Tuning a nanobody against lipid A 3-O-deacylase

The target is lipid A 3-O-deacylase from Rhodobacterales: MKQFLLTAILALGLTGTAQAQSLILGVGYADFQHNGSRDQGVLSLEYQHTPFWERGRLSARLAGAATVHNNGDFHLGAGVAGEYALDRNWFIEASVLPGLYIEGEDSNTLGSRFEVRSLFGVGYRFDNGNALSLAITHKSNASISDFNPGVNSVLLRFHRSF

The starting nanobody, numbered sequentially rather than by an antibody scheme, is: QLQLVESGGGLVQAGGSLRLSCTASGRLDIAGWFRQGPGKEREFVASINGSSGSTYYADSVKGRFTISRDNAKNTLYLQMNSLKSEDTAVYYCAKLVNLRYERSYYSEDFVDVWGKGTRVTVSS

Predicted structure:
Amino acid sequence: MKQFLLTAILALGLTGTAQAQSLILGVGYADFQHNGSRDQGVLSLEYQHTPFWERGRLSARLAGAATVHNNGDFHLGAGVAGEYALDRNWFIEASVLPGLYIEGEDSNTLGSRFEVRSLFGVGYRFDNGNALSLAITHKSNASISDFNPGVNSVLLRFHRSF
Amino acid sequence: QLQLVESGGGLVQAGGSLRLSCTASGRLDIAGWFRQGPGKEREFVASINGSSGSTYYADSVKGRFTISRDNAKNTLYLQMNSLKSEDTAVYYCAKLVNLRYERSYYSEDFVDVWGKGTRVTVSS
Repeated sequence: MKQFLLTAILALGLTGTAQAQSLILGVGYADFQHNGSRDQGVLSLEYQHTPFWERGRLSARLAGAATVHNNGDFHLGAGVAGEYALDRNWFIEASVLPGLYIEGEDSNTLGSRFEVRSLFGVGYRFDNGNALSLAITHKSNASISDFNPGVNSVLLRFHRSF
Repeated sequence: QLQLVESGGGLVQAGGSLRLSCTASGRLDIAGWFRQGPGKEREFVASINGSSGSTYYADSVKGRFTISRDNAKNTLYLQMNSLKSEDTAVYYCAKLVNLRYERSYYSEDFVDVWGKGTRVTVSS
């Protein structure tokens, strides 16, 4: 099962249209407000599919992403990513990925909750279709029952298009 | 700032051939040629995707024109064969925005940088 999925992803990348799909590796830091061990590293892996909608320089894609924090916290989300192509190879990006936030393993506090990842960034696309972007993210409960502001991150994002 | 300079335009008899060149001051990812005939709107002629190598042509030139590039020289070419009087136009080299998908046609809205243009006149 896993090998067929990986093979299908690679085959789609090789046979895909002009770099319409992408894998995005993000690295950065999260939770600027909490001192000590809270200001920890973040690693993210995101997939964006071919556009399901486009008009002019604006496009929308389905996207999925997994994010891991140093403290073991994990978010898995899927939703919509938008991109607007600017002049001189710049672009802006934004996405909204509803998903599950899973706290790091602790024998008495393992829980999961609904969290939405919002992302906004600016990037530069190289002539081979790969890109580099700088983005901010915010994860928060879509419900008003959680009054905490959530987790903020700053990511440097490496895009490989295929 | 990327600059595009066309050359190779001139006067040629119908049925003849001409090769246009476009030298870029930097790397091109997606590039193409547009043309504007007398009293007409500027129209797409051809494009080439630098990463995939895919080429696309307007129906009016398909089979007669060939777009190519030389990555070492940052130069885009348009080989124009079997020229007709309706090919008379100012030809523009253009850098196109990368939309992360293939298109068989680009309108002017997708042009990032224009060249200055080179005139091609086809006499009968």

Every structure and every effect on binding described here is a computed prediction, not a measurement.

What does p.Asp29Lys + p.Val111Lys do to the starting nanobody? The pair is predicted to be very harmful. In the starting design, Asp29 in the binder's first loop (CDR1) rests against target Asp127, while Val111 in the third (CDR3) makes a backbone hydrogen bond to target Arg57. With both lysines the binder cannot be placed reliably, and neither mutation can be blamed alone.

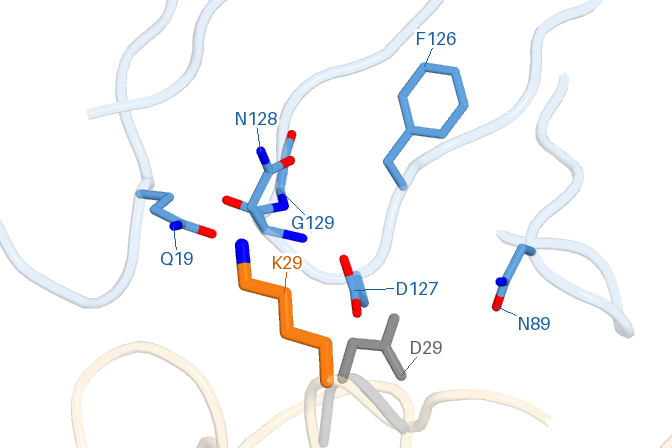
The p.Asp29Lys mutation overlaid on the earlier pose, with the old side chain gray, the new one orange, and target residues including Phe126 and Asp127 blue. In every panel, a dashed line is a polar contact in that particular model; a bond that most other predictions lack is treated as absent in the text.

How does p.Asp109Arg fare on the same starting sequence? Predicted affinity decreases sharply. Binder Asp109, in CDR3, only grazes target Arg57, and the variant has no trustworthy pose. So slight a contact explains little, though a long, positive side chain might be repelled by that arginine.

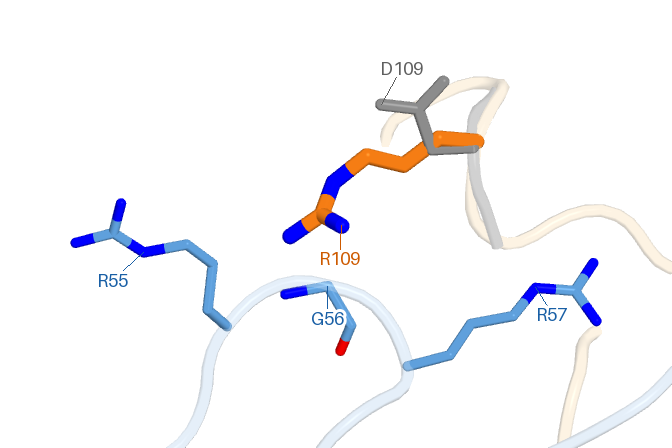
The p.Asp109Arg mutation overlaid on the earlier pose, beside target Arg55, Gly56 and Arg57.

What about p.Asp29Ala? It is predicted to be helpful, and this variant becomes the parent sequence for the next trial. Binder Ala29 still rests against target Asp127, while binder Arg100 loses its packing against target Arg61. The likely benefit is that a small, neutral side chain keeps the contact without putting two negative charges together.

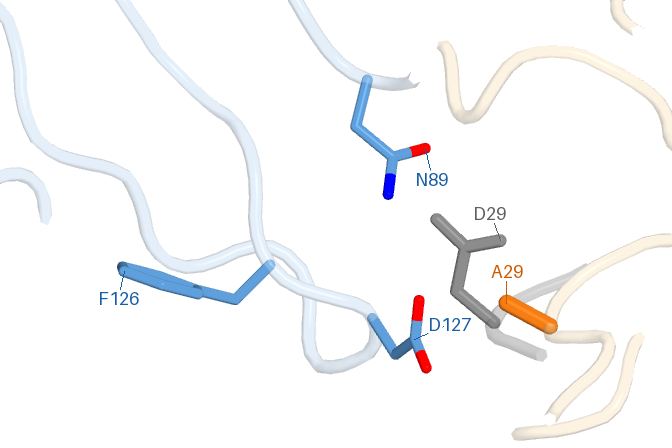
The p.Asp29Ala mutation with target Asn89, Phe126 and Asp127.

What happens with p.Arg100Gly? It is predicted to weaken binding greatly. In the parent sequence, this CDR3 arginine hydrogen bonds to target Ser22 and the Ala20 backbone, forms a salt bridge with Glu83 and leans on Arg125, although it sits near the positive charges of both Arg61 and Arg125. Glycine removes the side chain and loosens the backbone, which may be why no convincing complex emerges.

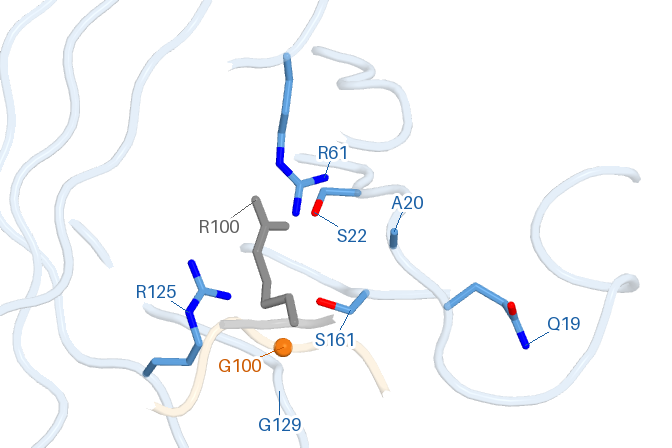
The p.Arg100Gly mutation with target Ala20, Ser22, Arg61 and Arg125.

Does p.Arg27Asn make a difference? It is predicted to be harmless but brings no gain, so the parent sequence stays. In CDR1, Asn27 keeps touching target Asp127 but loses the arginine's salt bridge to it. A bridge between binder Arg103 and target Glu54 also disappears, suggesting that neither is essential here.

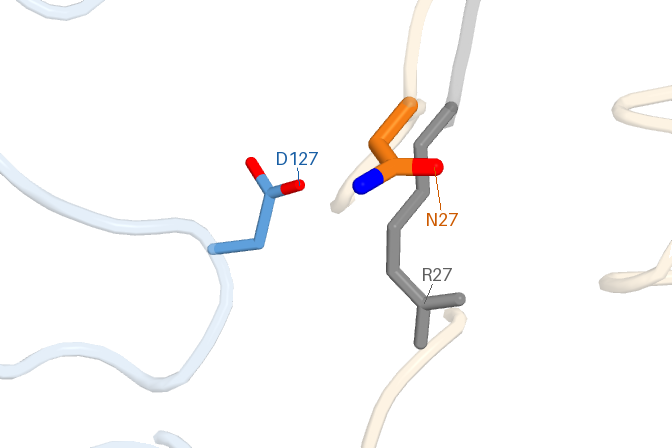
The p.Arg27Asn mutation beside target Asp127.

Where does p.Asp112Gly land? It comes out behind in the prediction. Asp112, late in CDR3, lies against target Asp87 despite their shared charge and hydrogen bonds to the backbone of target Arg88. Glycine only brushes target Arg57 and Asp87. Binder Asn98 gains hydrogen bonds, but binder Val97 loses its contact with target Arg57, and binder Arg100 its backbone bond to target Ala20. The gains apparently fail to cover the losses.

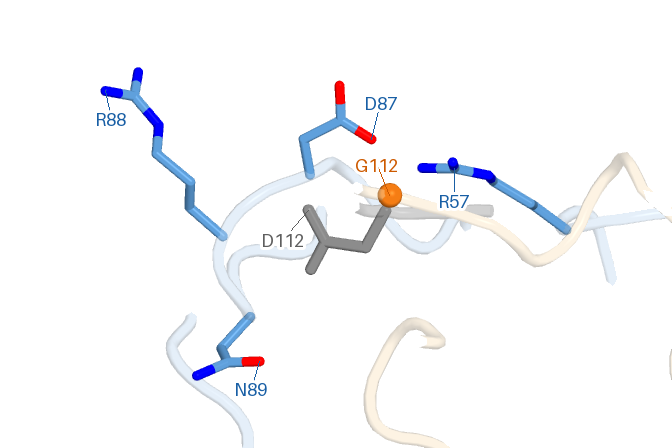
The p.Asp112Gly mutation with target Arg57, Asp87 and Arg88.

And p.Asp112Tyr, at the same position? Predicted affinity increases, and Tyr112 joins Ala29 in the parent sequence. The tyrosine lies against target Asp87 and Arg88, plausibly supplying contact surface without aspartate's repulsion. Elsewhere, binder Asn98 settles against target Asn89 as binder Lys95 loses its hydrogen bond there, and binder Arg100 trades its backbone bond to target Ala20 for contact with target Arg61.

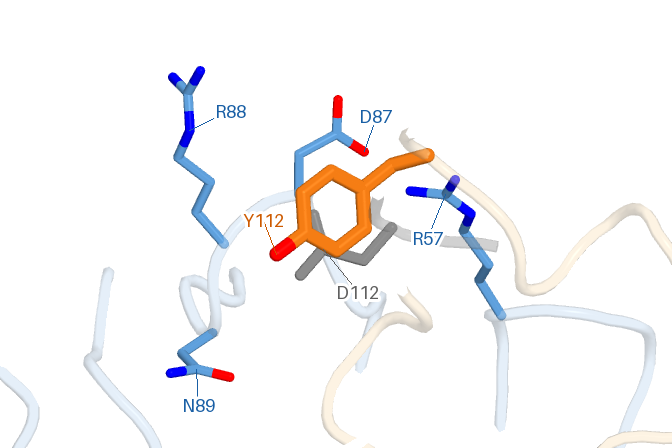
The p.Asp112Tyr mutation with target Asp87, Arg88 and Asn89.

What is the effect of p.Phe110Leu? The predicted effect is negative, so the phenylalanine stays. Binder Phe110 sits against target Gly56, and leucine touches both Gly56 and Arg57. However, target Arg57 loses its packing with binder Val97 and its backbone hydrogen bond with binder Val111, while binder Ser51 gains contact with target Asp127. The aromatic ring may hold this stretch of CDR3 in a more useful shape.

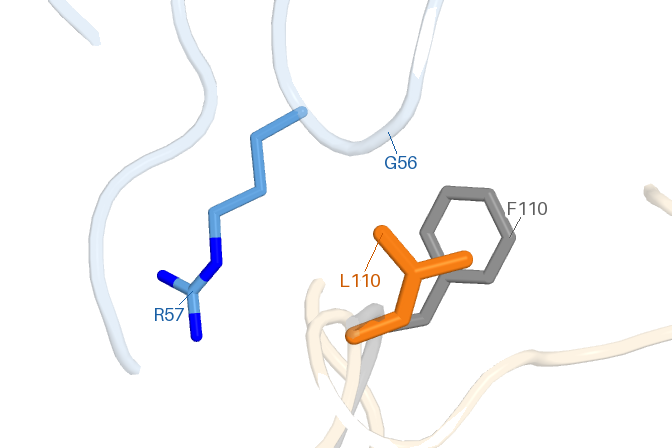
The p.Phe110Leu mutation with target Gly56 and Arg57.

How does p.Arg27Asp compare with the parent sequence? It comes out far behind in the prediction. The salt bridge to target Asp127 gives way to two neighbouring negative charges. Since asparagine is tolerated at this binder position, repulsion is a more likely cause than the missing bridge.

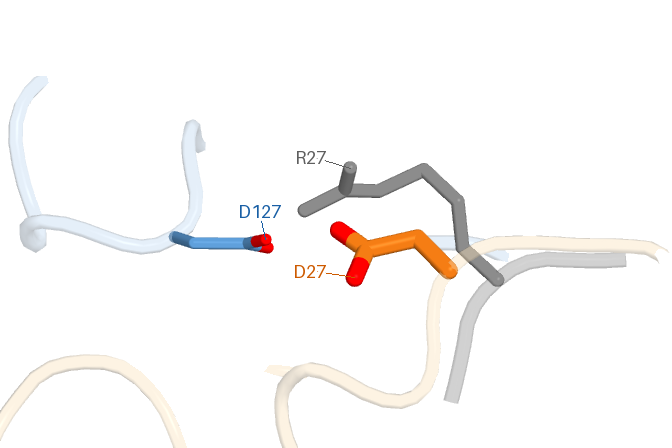
The p.Arg27Asp mutation beside target Asp127.

What does p.Arg100Gly do now that the binder carries Tyr112? It is again predicted to be very harmful. Here the arginine hydrogen bonds to target Ser22 and Gln48, pairs with Glu83 and presses against Arg61 and Arg125. Without it the model finds no dependable pose, so the tyrosine does not appear to compensate.

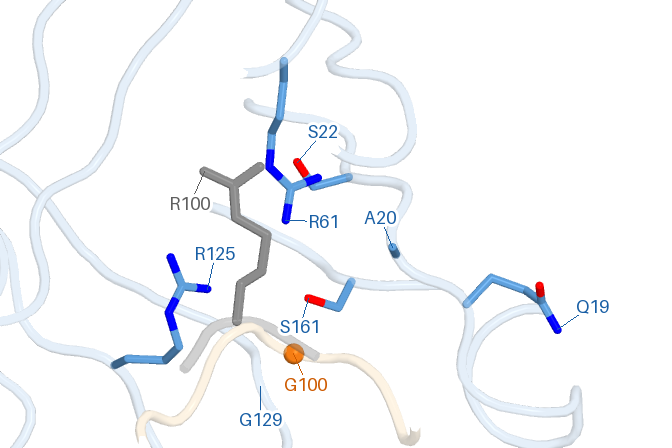
The p.Arg100Gly mutation among target Ser22, Arg61, Arg125 and Ser161.

What comes of p.Arg100Gln + p.Tyr112Asp? Together they are predicted to strengthen binding, and both enter the parent sequence. Binder Gln100 gives up the salt bridge to target Glu83 but hydrogen bonds to target Arg61, Ser161 and the backbones of Gln19 and Gln21, while fitting against Ala20, Arg125 and Ser161. The restored Asp112 regains its bond to the target Arg88 backbone, along with its like-charge contact with Asp87. Binder Ser51, Lys95 and Asn98 gain hydrogen bonds, and Val97 leaves target Arg57.

This variant differs from the earlier p.Asp29Ala design only at position 100 and ranks above it, which supports glutamine itself. A neutral amide probably suits a site flanked by arginines better than another positive charge does. Whether restoring Asp112 helps is unknown, because Gln100 is not tested with Tyr112.

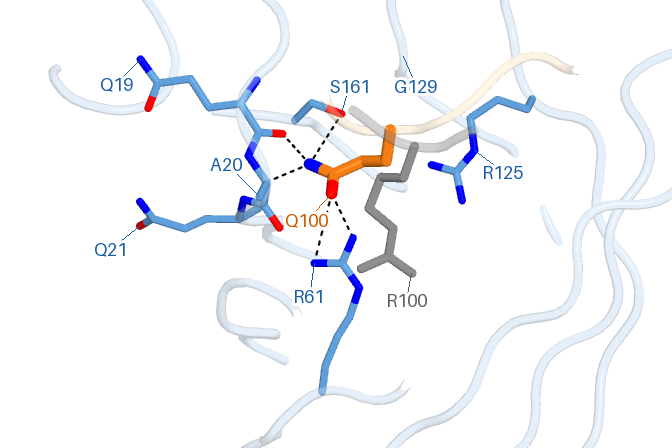
The p.Arg100Gln mutation with target Gln19, Gln21, Arg61, Arg125 and Ser161.

How does the binder respond to p.Ser51Tyr + p.Gln100Gly? Predicted affinity decreases steeply, and no reliable complex is found. In the parent sequence, Ser51 in CDR2 hydrogen bonds to the backbone of target Asp127, and Gln100 makes the network just described. Glycine at 100 is the natural suspect given the earlier trials, but the bulky tyrosine may contribute too.

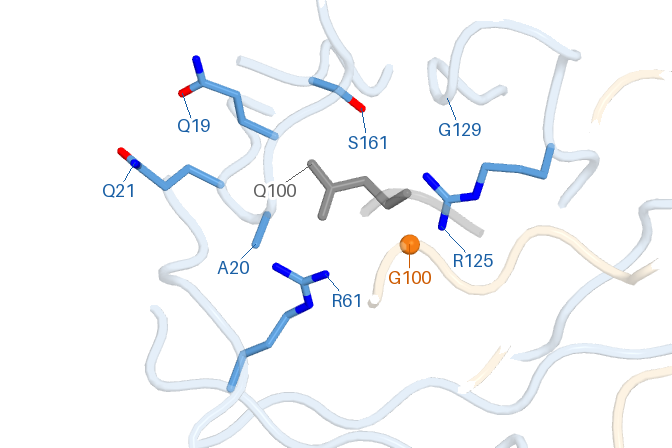
The p.Gln100Gly mutation overlaid on the earlier pose, with target Gln19, Arg61, Arg125 and Ser161.

What follows from p.Tyr101Thr? The predicted effect is strongly negative. Binder Tyr101 spreads across target Ala20, Pro51 and Glu54 and hydrogen bonds to that glutamate. The variant's pose is too uncertain to read, but threonine is probably too short to cover the same surface.

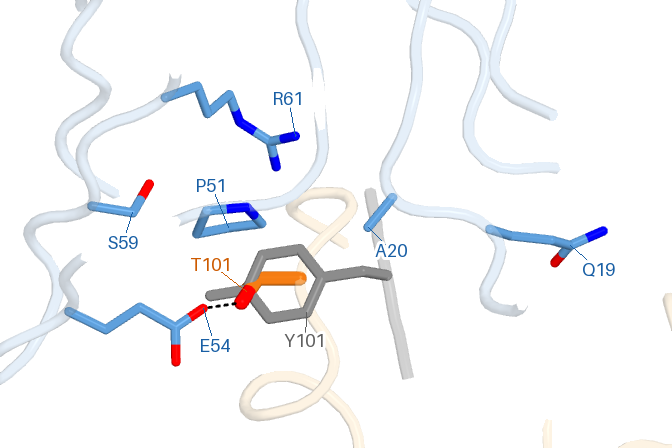
The p.Tyr101Thr mutation with target Ala20, Pro51 and Glu54.

Does p.Tyr105Glu shift the result? Predicted affinity is about unchanged, and the mutation is not kept. Neither residue makes a lasting contact with the target, which probably explains why this CDR3 position accepts such different chemistry.

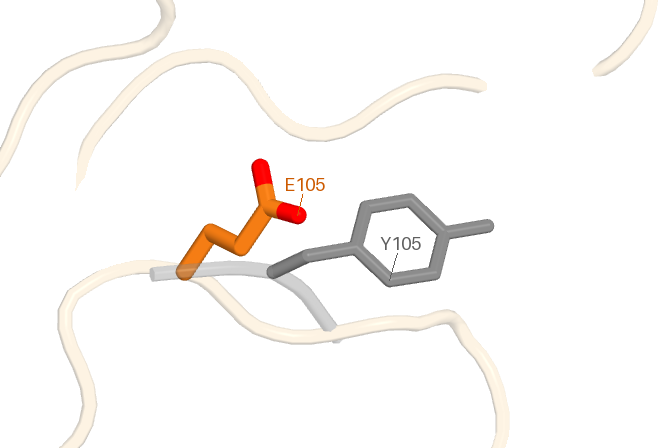
The p.Tyr105Glu mutation, with no target residue near enough to draw.

What about p.Ser51Thr + p.Leu99Ile? The pair comes out about level in the prediction, leaving the parent sequence in place. Binder Thr51 keeps the bond to the target Asp127 backbone and adds contact with Asn128, while binder Ile99, like leucine, hardly meets the target. Small gains elsewhere, such as binder Val97 against target Arg57, may offset losses such as binder Asn98's hydrogen bonds to target Asn89 and Asp127.

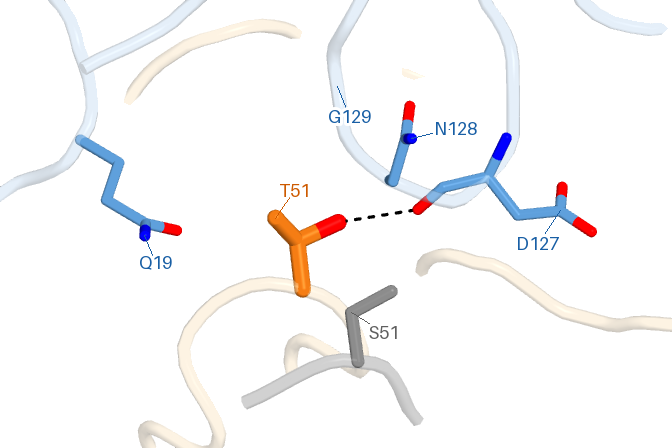
The p.Ser51Thr mutation with target Asp127, Asn128 and Gly129.

The best design overall carries p.Asp29Ala + p.Arg100Gln. It comes out far ahead of the start in the prediction, with a confidently modelled interface. Its sequence is: QLQLVESGGGLVQAGGSLRLSCTASGRLAIAGWFRQGPGKEREFVASINGSSGSTYYADSVKGRFTISRDNAKNTLYLQMNSLKSEDTAVYYCAKLVNLQYERSYYSEDFVDVWGKGTRVTVSS

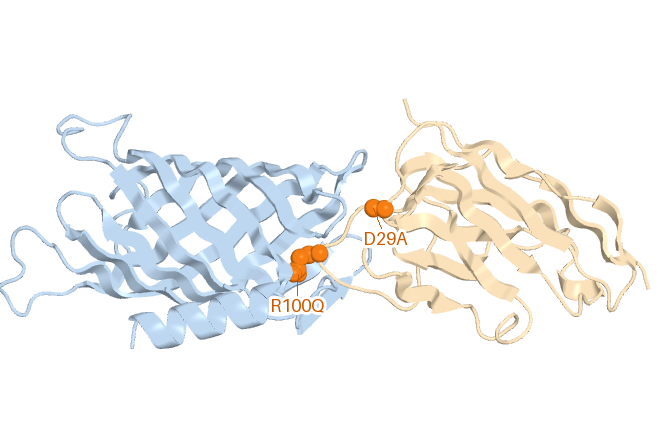
The final complex, with the target pale blue, the binder pale orange and the side chains that differ from the start as orange spheres.

For this target, the predictions favor an interface carried mainly by CDR3. Binder position 100 does best with glutamine, a neutral side chain that can hydrogen bond beside target Arg61 and Arg125. Aromatic rings are preferred over the smaller replacements tried at 101, against target Pro51 and Glu54, and at 110, against target Gly56 and Arg57. Position 112 benefits from a side chain that reaches target Asp87 and Arg88: aspartate serves in the best design, although tyrosine beats it alongside binder Arg100.

Around target Asp127, the predictions favor a small, neutral residue at binder position 29 and either arginine or asparagine at 27, while serine or threonine at 51 can bond to the target backbone. They argue against aspartate at 27 or 29, arginine at 109 near target Arg57, and glycine at 100 or 112.